Target, a bacterial aspartyl protease: MGLPKVEAEVANPFDRERRKTLRFLVDSGAVCTAIPARELQRLGIEPTGQRTFFLANGQPVKRKLGEARITFEGHSATCVVLFGKAGDSTLLGVTTLENLGLIFDPLRQKILPPPMLLAEARRLFAERP

Starting minibinder: SEQEKENGLELVDILEEILKDVDANVPAARIPVNNLISYSLQAMADGDAKDLIAYLRYLLGVMRKYGVDPRLIRKLQEFKDKIERQQ

Co-folded model of the target and the binder:
């Protein structure tokens, strides 16, 4: 079964008229959302930092970071995104989901709000007749 | 039912231990573990044993992948097996 694809709007957080809907692969193994650099550039989003990643062989690789406003099904947040190289997939990472207040449900292959918090569950189960 | 109440409270106890271990020893697993905890608890609250069993299977897989305490993996596996037998 392939990774699910979703559409989300990406906007310049400082110029909301500069926006575009992109199709993302939802990748629960990806920490940070990755968007092709050309798309971020077209939206006027400039790099604000870098992050070093390590390949499986231990070799370091650096990626530029920027900030983009992500909107998915009415949920919006400004999120850190990686500038992807040409040919890289457009990936929706777990930190963006957290910023939106959402989680990936692997059983239903959907992005949803968290249905129950652990902190609340004990009370709910204890108060049953 | 009384059995459903006892199962729910037992599950909460186990999941609290798991999250505590993850926070202390395996922080890389915190996000996927916490997400599956939320869905597992909702399935338990809904009385949906089929969904609960499926979410617990995913949670066990994540725990094994990240190397969560084997005692906690065994404890959750035994809970899942108990739920399966009650079906």
């Amino acid at each position: 079964m392939g990774l699910p694809k979703v559409e989300a709007e990406v906007a310049n957080p400082f110029d909301r008229e500069r926006r575009k809907t992109l199709r993302f692969l939802v990748d629960s193994g990806a920490v940070c959302t990755a968007i092709p650099a050309r798309e971020l550039q077209r939206l006027g989003i400039e790099p604000t930092g870098q992050r070093t990643f390590f390949l499986a062989n231990g070799q370091p690789v650096k990626r530029k970071l920027g900030e983009a406003r992500i909107t998915f099904e009415g949920h919006s947040a400004t999120c850190v995104v990686l500038f992807g190289k040409a040919g890289d997939s457009t990936l929706l990472g777990v930190t963006t989901l957290e910023n939106l207040g959402l989680i990936f449900d692997p059983l239903r292959q959907k992005i949803l709000p968290p249905p129950m918090l652990l902190a609340e569950a004990r009370r709910l189960f204890a108060e049953r007749p | 039912s009384e059995q459903e109440k006892e199962n729910g409270l037992e599950l909460v106890d186990i999941l609290e231990e798991i999250l505590k271990d993850v926070d202390a020893n395996v922080p890389a697993a915190r996000i996927p573990v916490n997400n599956l905890i939320s869905y597992s608890l909702q399935a338990m609250a809904d009385g949906d044993a089929k969904d609960l069993i499926a979410y617990l299977r995913y949670l066990l897989g994540v725990m094994r992948k990240y190397g969560v305490d084997p005692r906690l993996i065994r404890k959750l596996q035994e809970f899942k097996d108990k739920i399966e037998r009650q079906q």

The binder's three helices face a largely hydrophobic site. Helix 1 lies against the target helix bearing Leu118, Ala121, Arg122 and Phe125. Helix 2 reaches from there across Pro115 and Met116 to Ile103 and Glu98, while helix 3 meets the stretch from Asp105 to Arg108. Below, residues numbered 94 or higher are the target's, and the rest are the binder's.

All structures come from modelling, and each effect on binding is predicted from those models rather than measured.

## Round 1

Q: What does Y66H, in helix 3, do?

A: Predicted binding is essentially unchanged, so Tyr66 stays. Neither tyrosine nor histidine makes lasting contact with the target here.

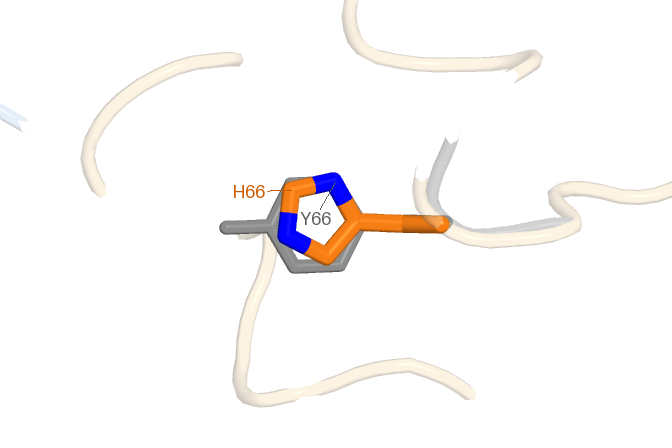
Y66H, with the old side chain gray and the new one orange; target residues, blue in close-ups, are too distant to appear. In every panel, a dashed line is a polar contact in that particular model; the description keeps to bonds found in a majority of the models.

## Round 2

Q: How do K5E and I37T fare together?

A: The pair is predicted to weaken binding and is dropped. Lys5 rests on Ala126 and hydrogen-bonds to its backbone, while Ile37 touches Leu118. The variant cannot be placed reliably on the target, so its contacts are unknown, and either edit could be responsible.

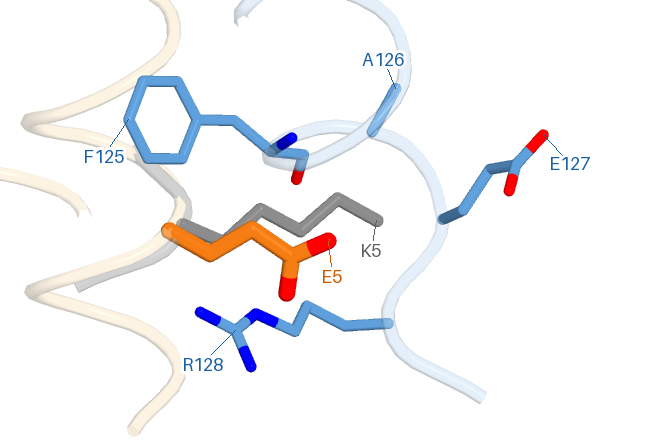
K5E near target Phe125, Ala126, Glu127 and Arg128.

## Round 3

Q: What about Y39L with G61S?

A: They are predicted to strengthen binding greatly, and both enter the best design so far. Leu39, in helix 2, meets Ile103, Asp105 and Pro115, just as tyrosine does. Position 61 has no stable target contact before or after. The smaller leucine may fit more comfortably, but the contacts do not explain the gain, and neither edit is tested alone.

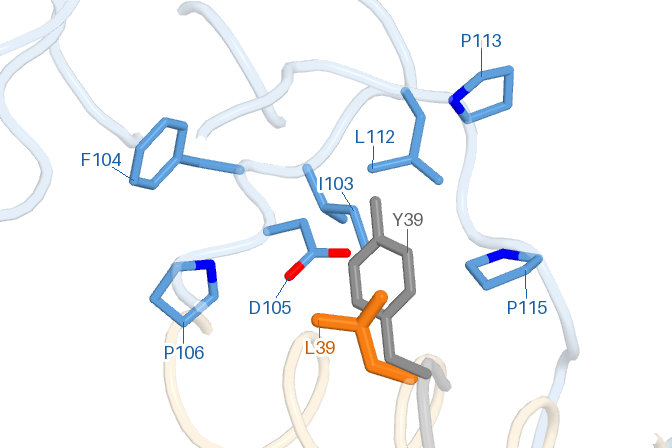
Y39L near target Ile103, Asp105 and Pro115.

## Round 4

Q: What follows from D51Q, in helix 3?

A: It comes out behind in the prediction and is discarded. Asp51 lies against Leu107 and forms a salt bridge with Arg108, whereas neutral glutamine only grazes them. That looser contact may be the cost, despite a new backbone hydrogen bond from Met44 to Arg128.

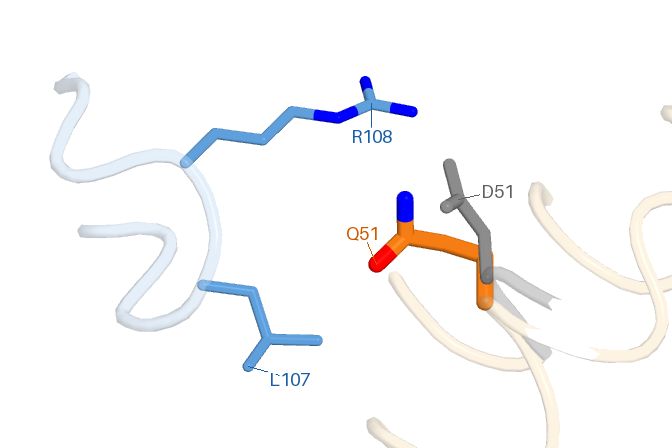
D51Q beside target Leu107 and Arg108.

## Round 5

Q: How does helix 2 respond to L39M and M44G?

A: The pair is predicted to destabilize the complex severely and is rejected. Met39 keeps leucine's partners and adds Pro106. Gly44 gains a backbone hydrogen bond to Arg128 but gives up methionine's contact with Phe125, which Leu41 also loses. Uncovering that aromatic ring, or loosening the helix with glycine, could explain the result, though the edits are not separated.

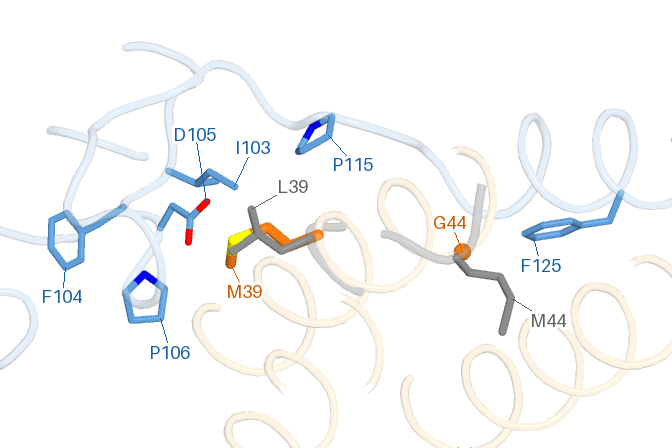
L39M and M44G with target Ile103, Pro106, Pro115 and Phe125.

## Round 6

Q: And I37L with L41F?

A: The prediction hardly moves, and neither is kept. Leu37 loses isoleucine's contact with Leu118. Phe41 still meets Met116, Leu118 and Ala121, but trades Phe125 for Leu117. This hydrophobic patch seems to accept some rearrangement.

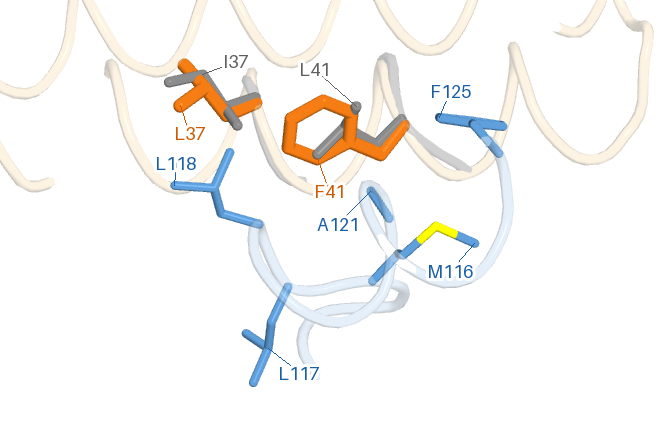
L41F and I37L with target Met116, Leu117, Leu118, Ala121 and Phe125.

## Round 7

Q: What happens with I31K, in helix 2?

A: Predicted binding stays level, so Ile31 remains. Isoleucine touches Val94 and Glu98, while lysine leaves Val94 and forms a salt bridge with Glu98. The charge pair may simply offset the lost hydrophobic contact.

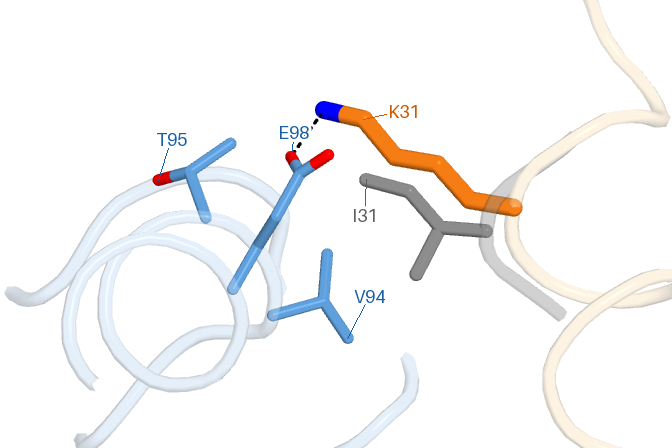
I31K near target Val94, Thr95 and Glu98.

## Round 8

Q: What is the effect of V12L, in helix 1?

A: It ties in the prediction and is set aside. Leucine keeps valine's contacts with Ala121, Arg122 and Phe125 and also reaches Leu118. However, Leu9 loses Arg122 and Ile37 loses Leu118, so the extra bulk appears to redistribute the packing.

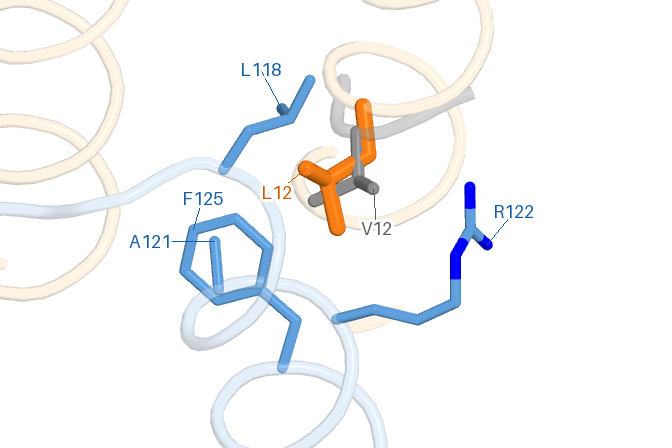
V12L among target Leu118, Ala121, Arg122 and Phe125.

## Round 9

Q: How does R30K, in helix 2, compare?

A: Binding is predicted to be about the same, and Arg30 stays. In the best design so far, arginine forms a salt bridge with Glu98, which the shorter lysine does not maintain. That bridge seems to contribute little.

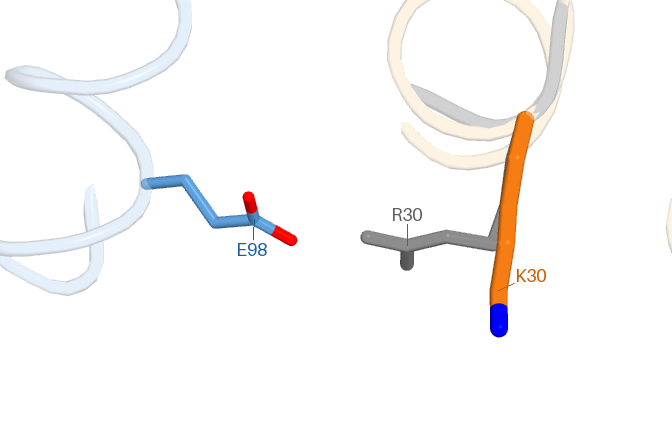
R30K near target Glu98.

## Round 10

Q: What does L9I do in helix 1?

A: It leaves predicted binding much as it is and is not adopted. Leu9 sits against Arg122, Phe125 and Ala126. Isoleucine only brushes Arg122 and Phe125, and Lys5 loses its hydrogen bond to Ala126. This end of the helix apparently tolerates a looser fit.

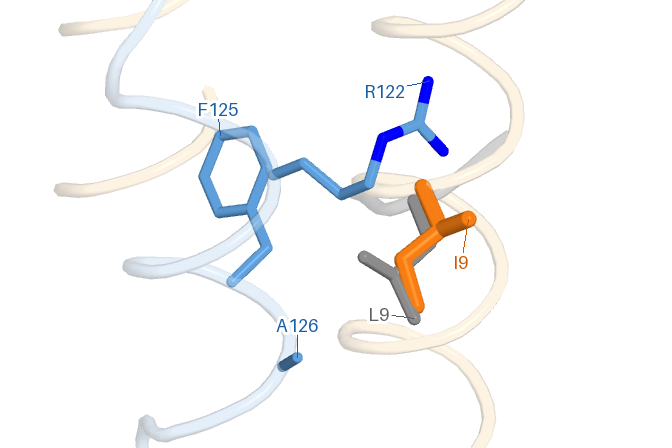
L9I beside target Arg122, Phe125 and Ala126.

## Round 11

Q: What about L19K, further along helix 1?

A: It is predicted to strengthen binding and joins the best design so far. By this stage Leu19 only skims Leu118, whereas lysine settles against it, and Ile31 gains contact with Thr95. Lysine's long hydrocarbon stem may cover Leu118 while its charged tip stays in water.

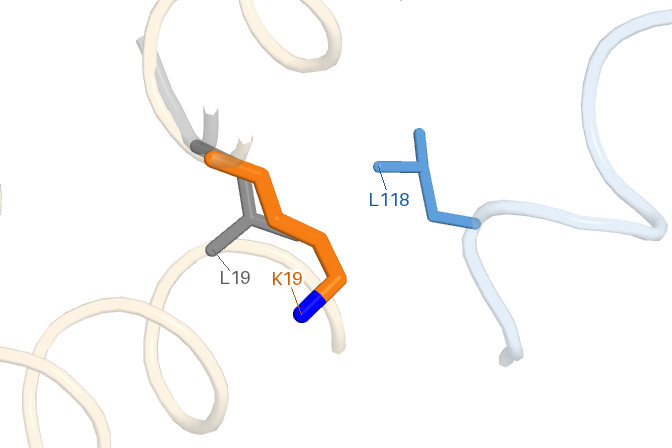
L19K beside target Leu118.

## Round 12

Q: How do V12P and L39G fare?

A: They come out far behind in the prediction and are dropped. Val12 normally meets Ala121, Arg122 and Phe125, and Leu39 meets Ile103, Asp105 and Pro115, but this variant yields no trustworthy bound arrangement. Proline and glycine both disfavor helices, so either could disturb the fold as well as the packing.

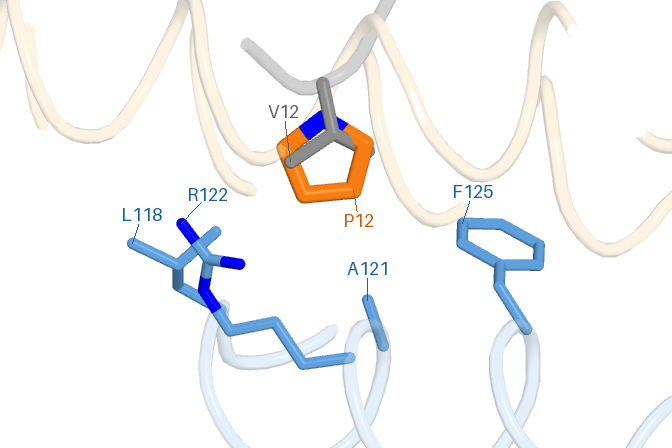
V12P near target Leu118, Ala121, Arg122 and Phe125.

## Round 13

Q: What comes of E16R with Q42K?

A: Little changes in the prediction, and neither is retained. Arg16, in helix 1, still touches Leu118 but replaces glutamate's salt bridge to Arg122 with a close pairing of positive charges. Lys42, in helix 2, keeps Pro115 and loses Met116, which Ala45 picks up. The Glu16 bridge appears dispensable, at least in this combination.

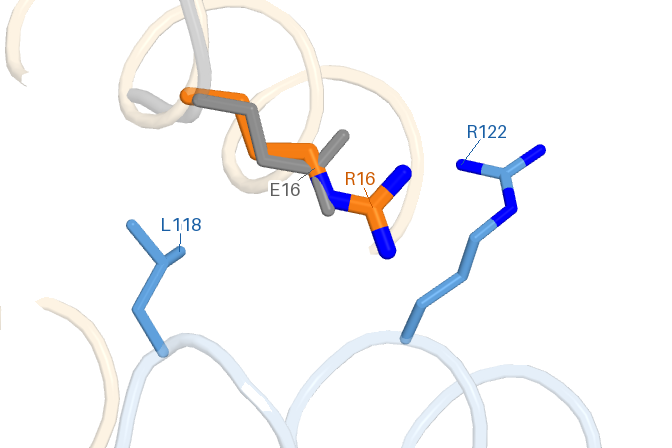
E16R beside target Leu118 and Arg122.

## Round 14

Q: How does helix 2 take N35L?

A: The edit is predicted to weaken binding sharply, so Asn35 stays. Leucine keeps asparagine's contact with Ile103 and adds Pro106. Elsewhere, despite gains at Pro115 and Met116, Lys19 loses Leu118, Arg30 loses Glu98 and Ile31 loses Thr95. A hydrophobic side chain here may shift how the binder sits.

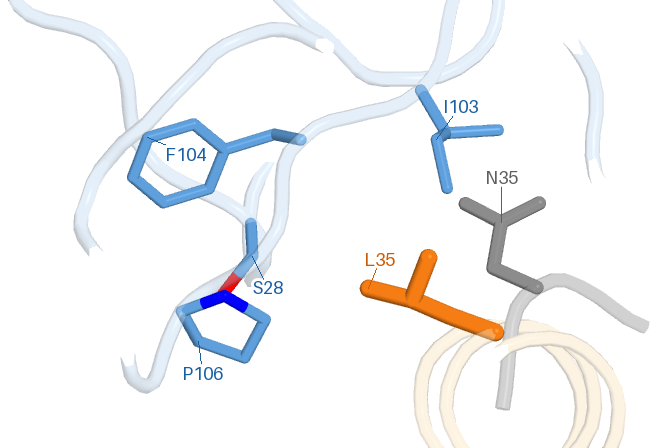
N35L near target Ile103, Phe104 and Pro106.

## Round 15

Q: What do G8R and Y58F do together?

A: They draw level in the prediction and are not carried forward. In helix 1, Arg8 lies against Phe125, which glycine scarcely reaches. In helix 3, Phe58 meets Pro106 and Leu107 as tyrosine does, suggesting the hydroxyl is unnecessary. Losses between Leu9 and Arg122, and between Gln42 and Met116, may cancel any gain.

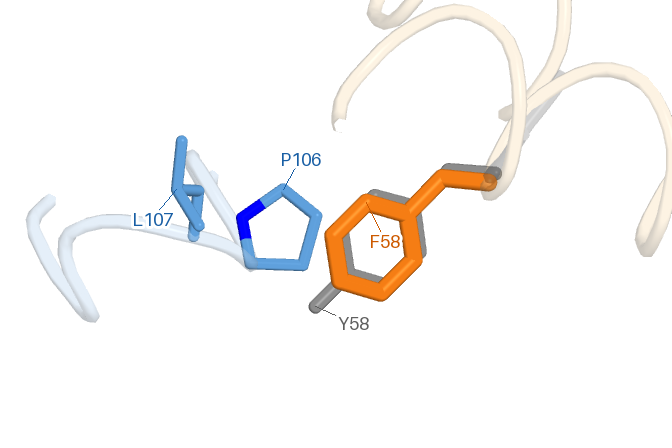
Y58F beside target Pro106 and Leu107.

## Round 16

Q: What is the outcome of S38W, in helix 2?

A: It is predicted to destabilize the complex and is discarded. Ser38 hydrogen-bonds to the backbone of Met116. Tryptophan gives up that bond and spreads over Ile103, Pro114, Pro115 and Met116, while Leu39 loses Pro115 and Leu41 loses Phe125. The large ring probably crowds its neighbors.

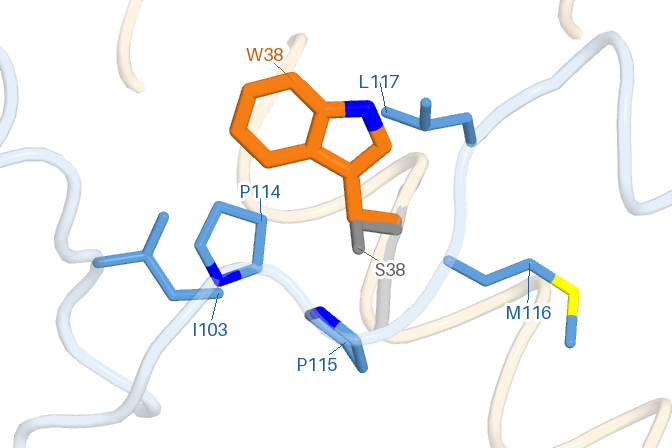
S38W among target Ile103, Pro114, Pro115 and Met116.

## Round 17

Q: What if L9I is combined with D51L?

A: Predicted binding is about even, and both are set aside. Ile9 keeps only Ala126. Leu51 loses the salt bridge and the Leu107 contact, just grazing Arg108. Since L9I alone is also neutral, the Asp51 bridge does not look essential, and its loss cannot fully explain round 4. The contacts do not show why leucine and glutamine differ.

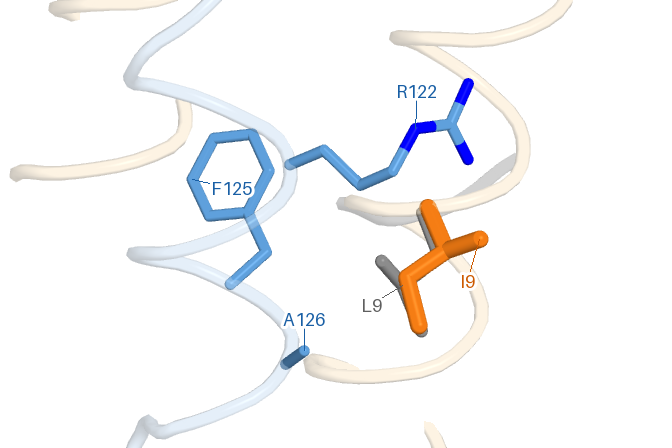
L9I near target Arg122, Phe125 and Ala126.

## Round 18

Q: What does L41P do in helix 2?

A: The variant comes out behind in the prediction, so Leu41 remains. Proline keeps Ala121 and Phe125 but loses Met116 and Leu118, and Ser38 loses its hydrogen bond to Met116. Unlike the phenylalanine of round 6, proline is short and can bend a helix, which plausibly accounts for the difference.

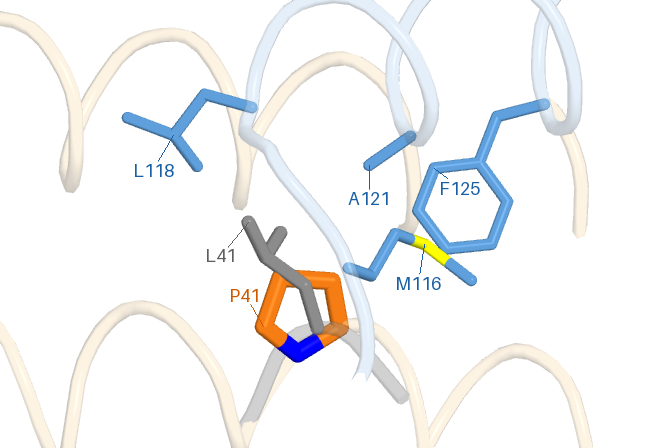
L41P among target Met116, Leu118, Ala121 and Phe125.

## Round 19

Q: How does N35V compare?

A: It is predicted to weaken binding and is rejected. Valine touches Ile103 as asparagine does, but neighboring Leu36 loses Pro106. Together with N35L, this suggests a preference for polar asparagine, although no hydrogen bond to the target appears that would explain it.

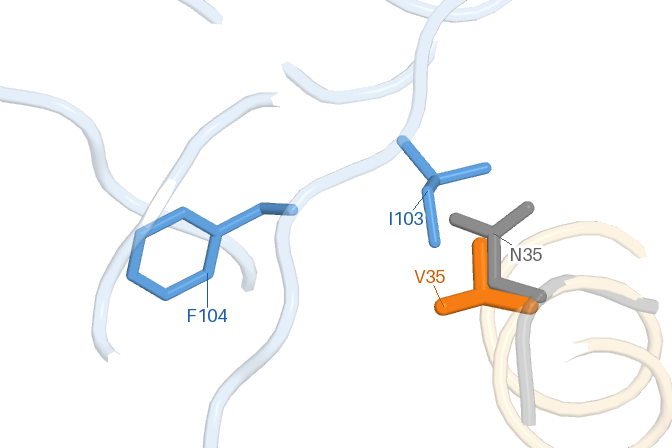
N35V beside target Ile103 and Phe104.

## The final design

The best design overall carries Y39L, G61S and L19K, and comes out far ahead of the start in the prediction, with a confidently modelled interface.

Final sequence: SEQEKENGLELVDILEEIKKDVDANVPAARIPVNNLISLSLQAMADGDAKDLIAYLRYLLSVMRKYGVDPRLIRKLQEFKDKIERQQ

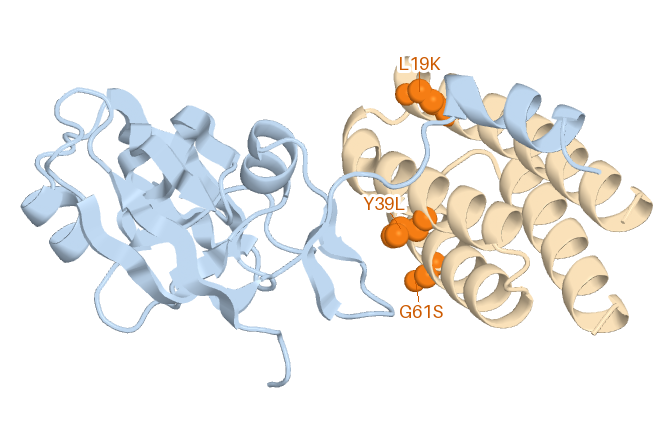
The final complex, with the target pale blue, the binder pale orange and the side chains changed by L19K, Y39L and G61S as orange spheres.

## What this target wants

The predictions favor hydrophobic side chains on intact helices. Val12, Leu41 and Met44 cover the patch around Ala121 and Phe125, and Lys19 does better than leucine beside Leu118. Leu39, so far favored only in company with Ser61, fits against Ile103 and Pro115. Aromatic Tyr58 rests on Pro106 and Leu107.

Between these patches, the predictions favor small polar residues: Asn35 beside Ile103, and Ser38 bonded to the Met116 backbone. The salt bridges from positions 16, 30 and 51 seem more negotiable, though glutamine at 51 is disfavored.

The changes to avoid, on these predictions, are leucine or valine at 35, tryptophan at 38 and proline at 41. The paired edits also argue for caution with K5E and I37T, and with proline or glycine at other helical contact positions.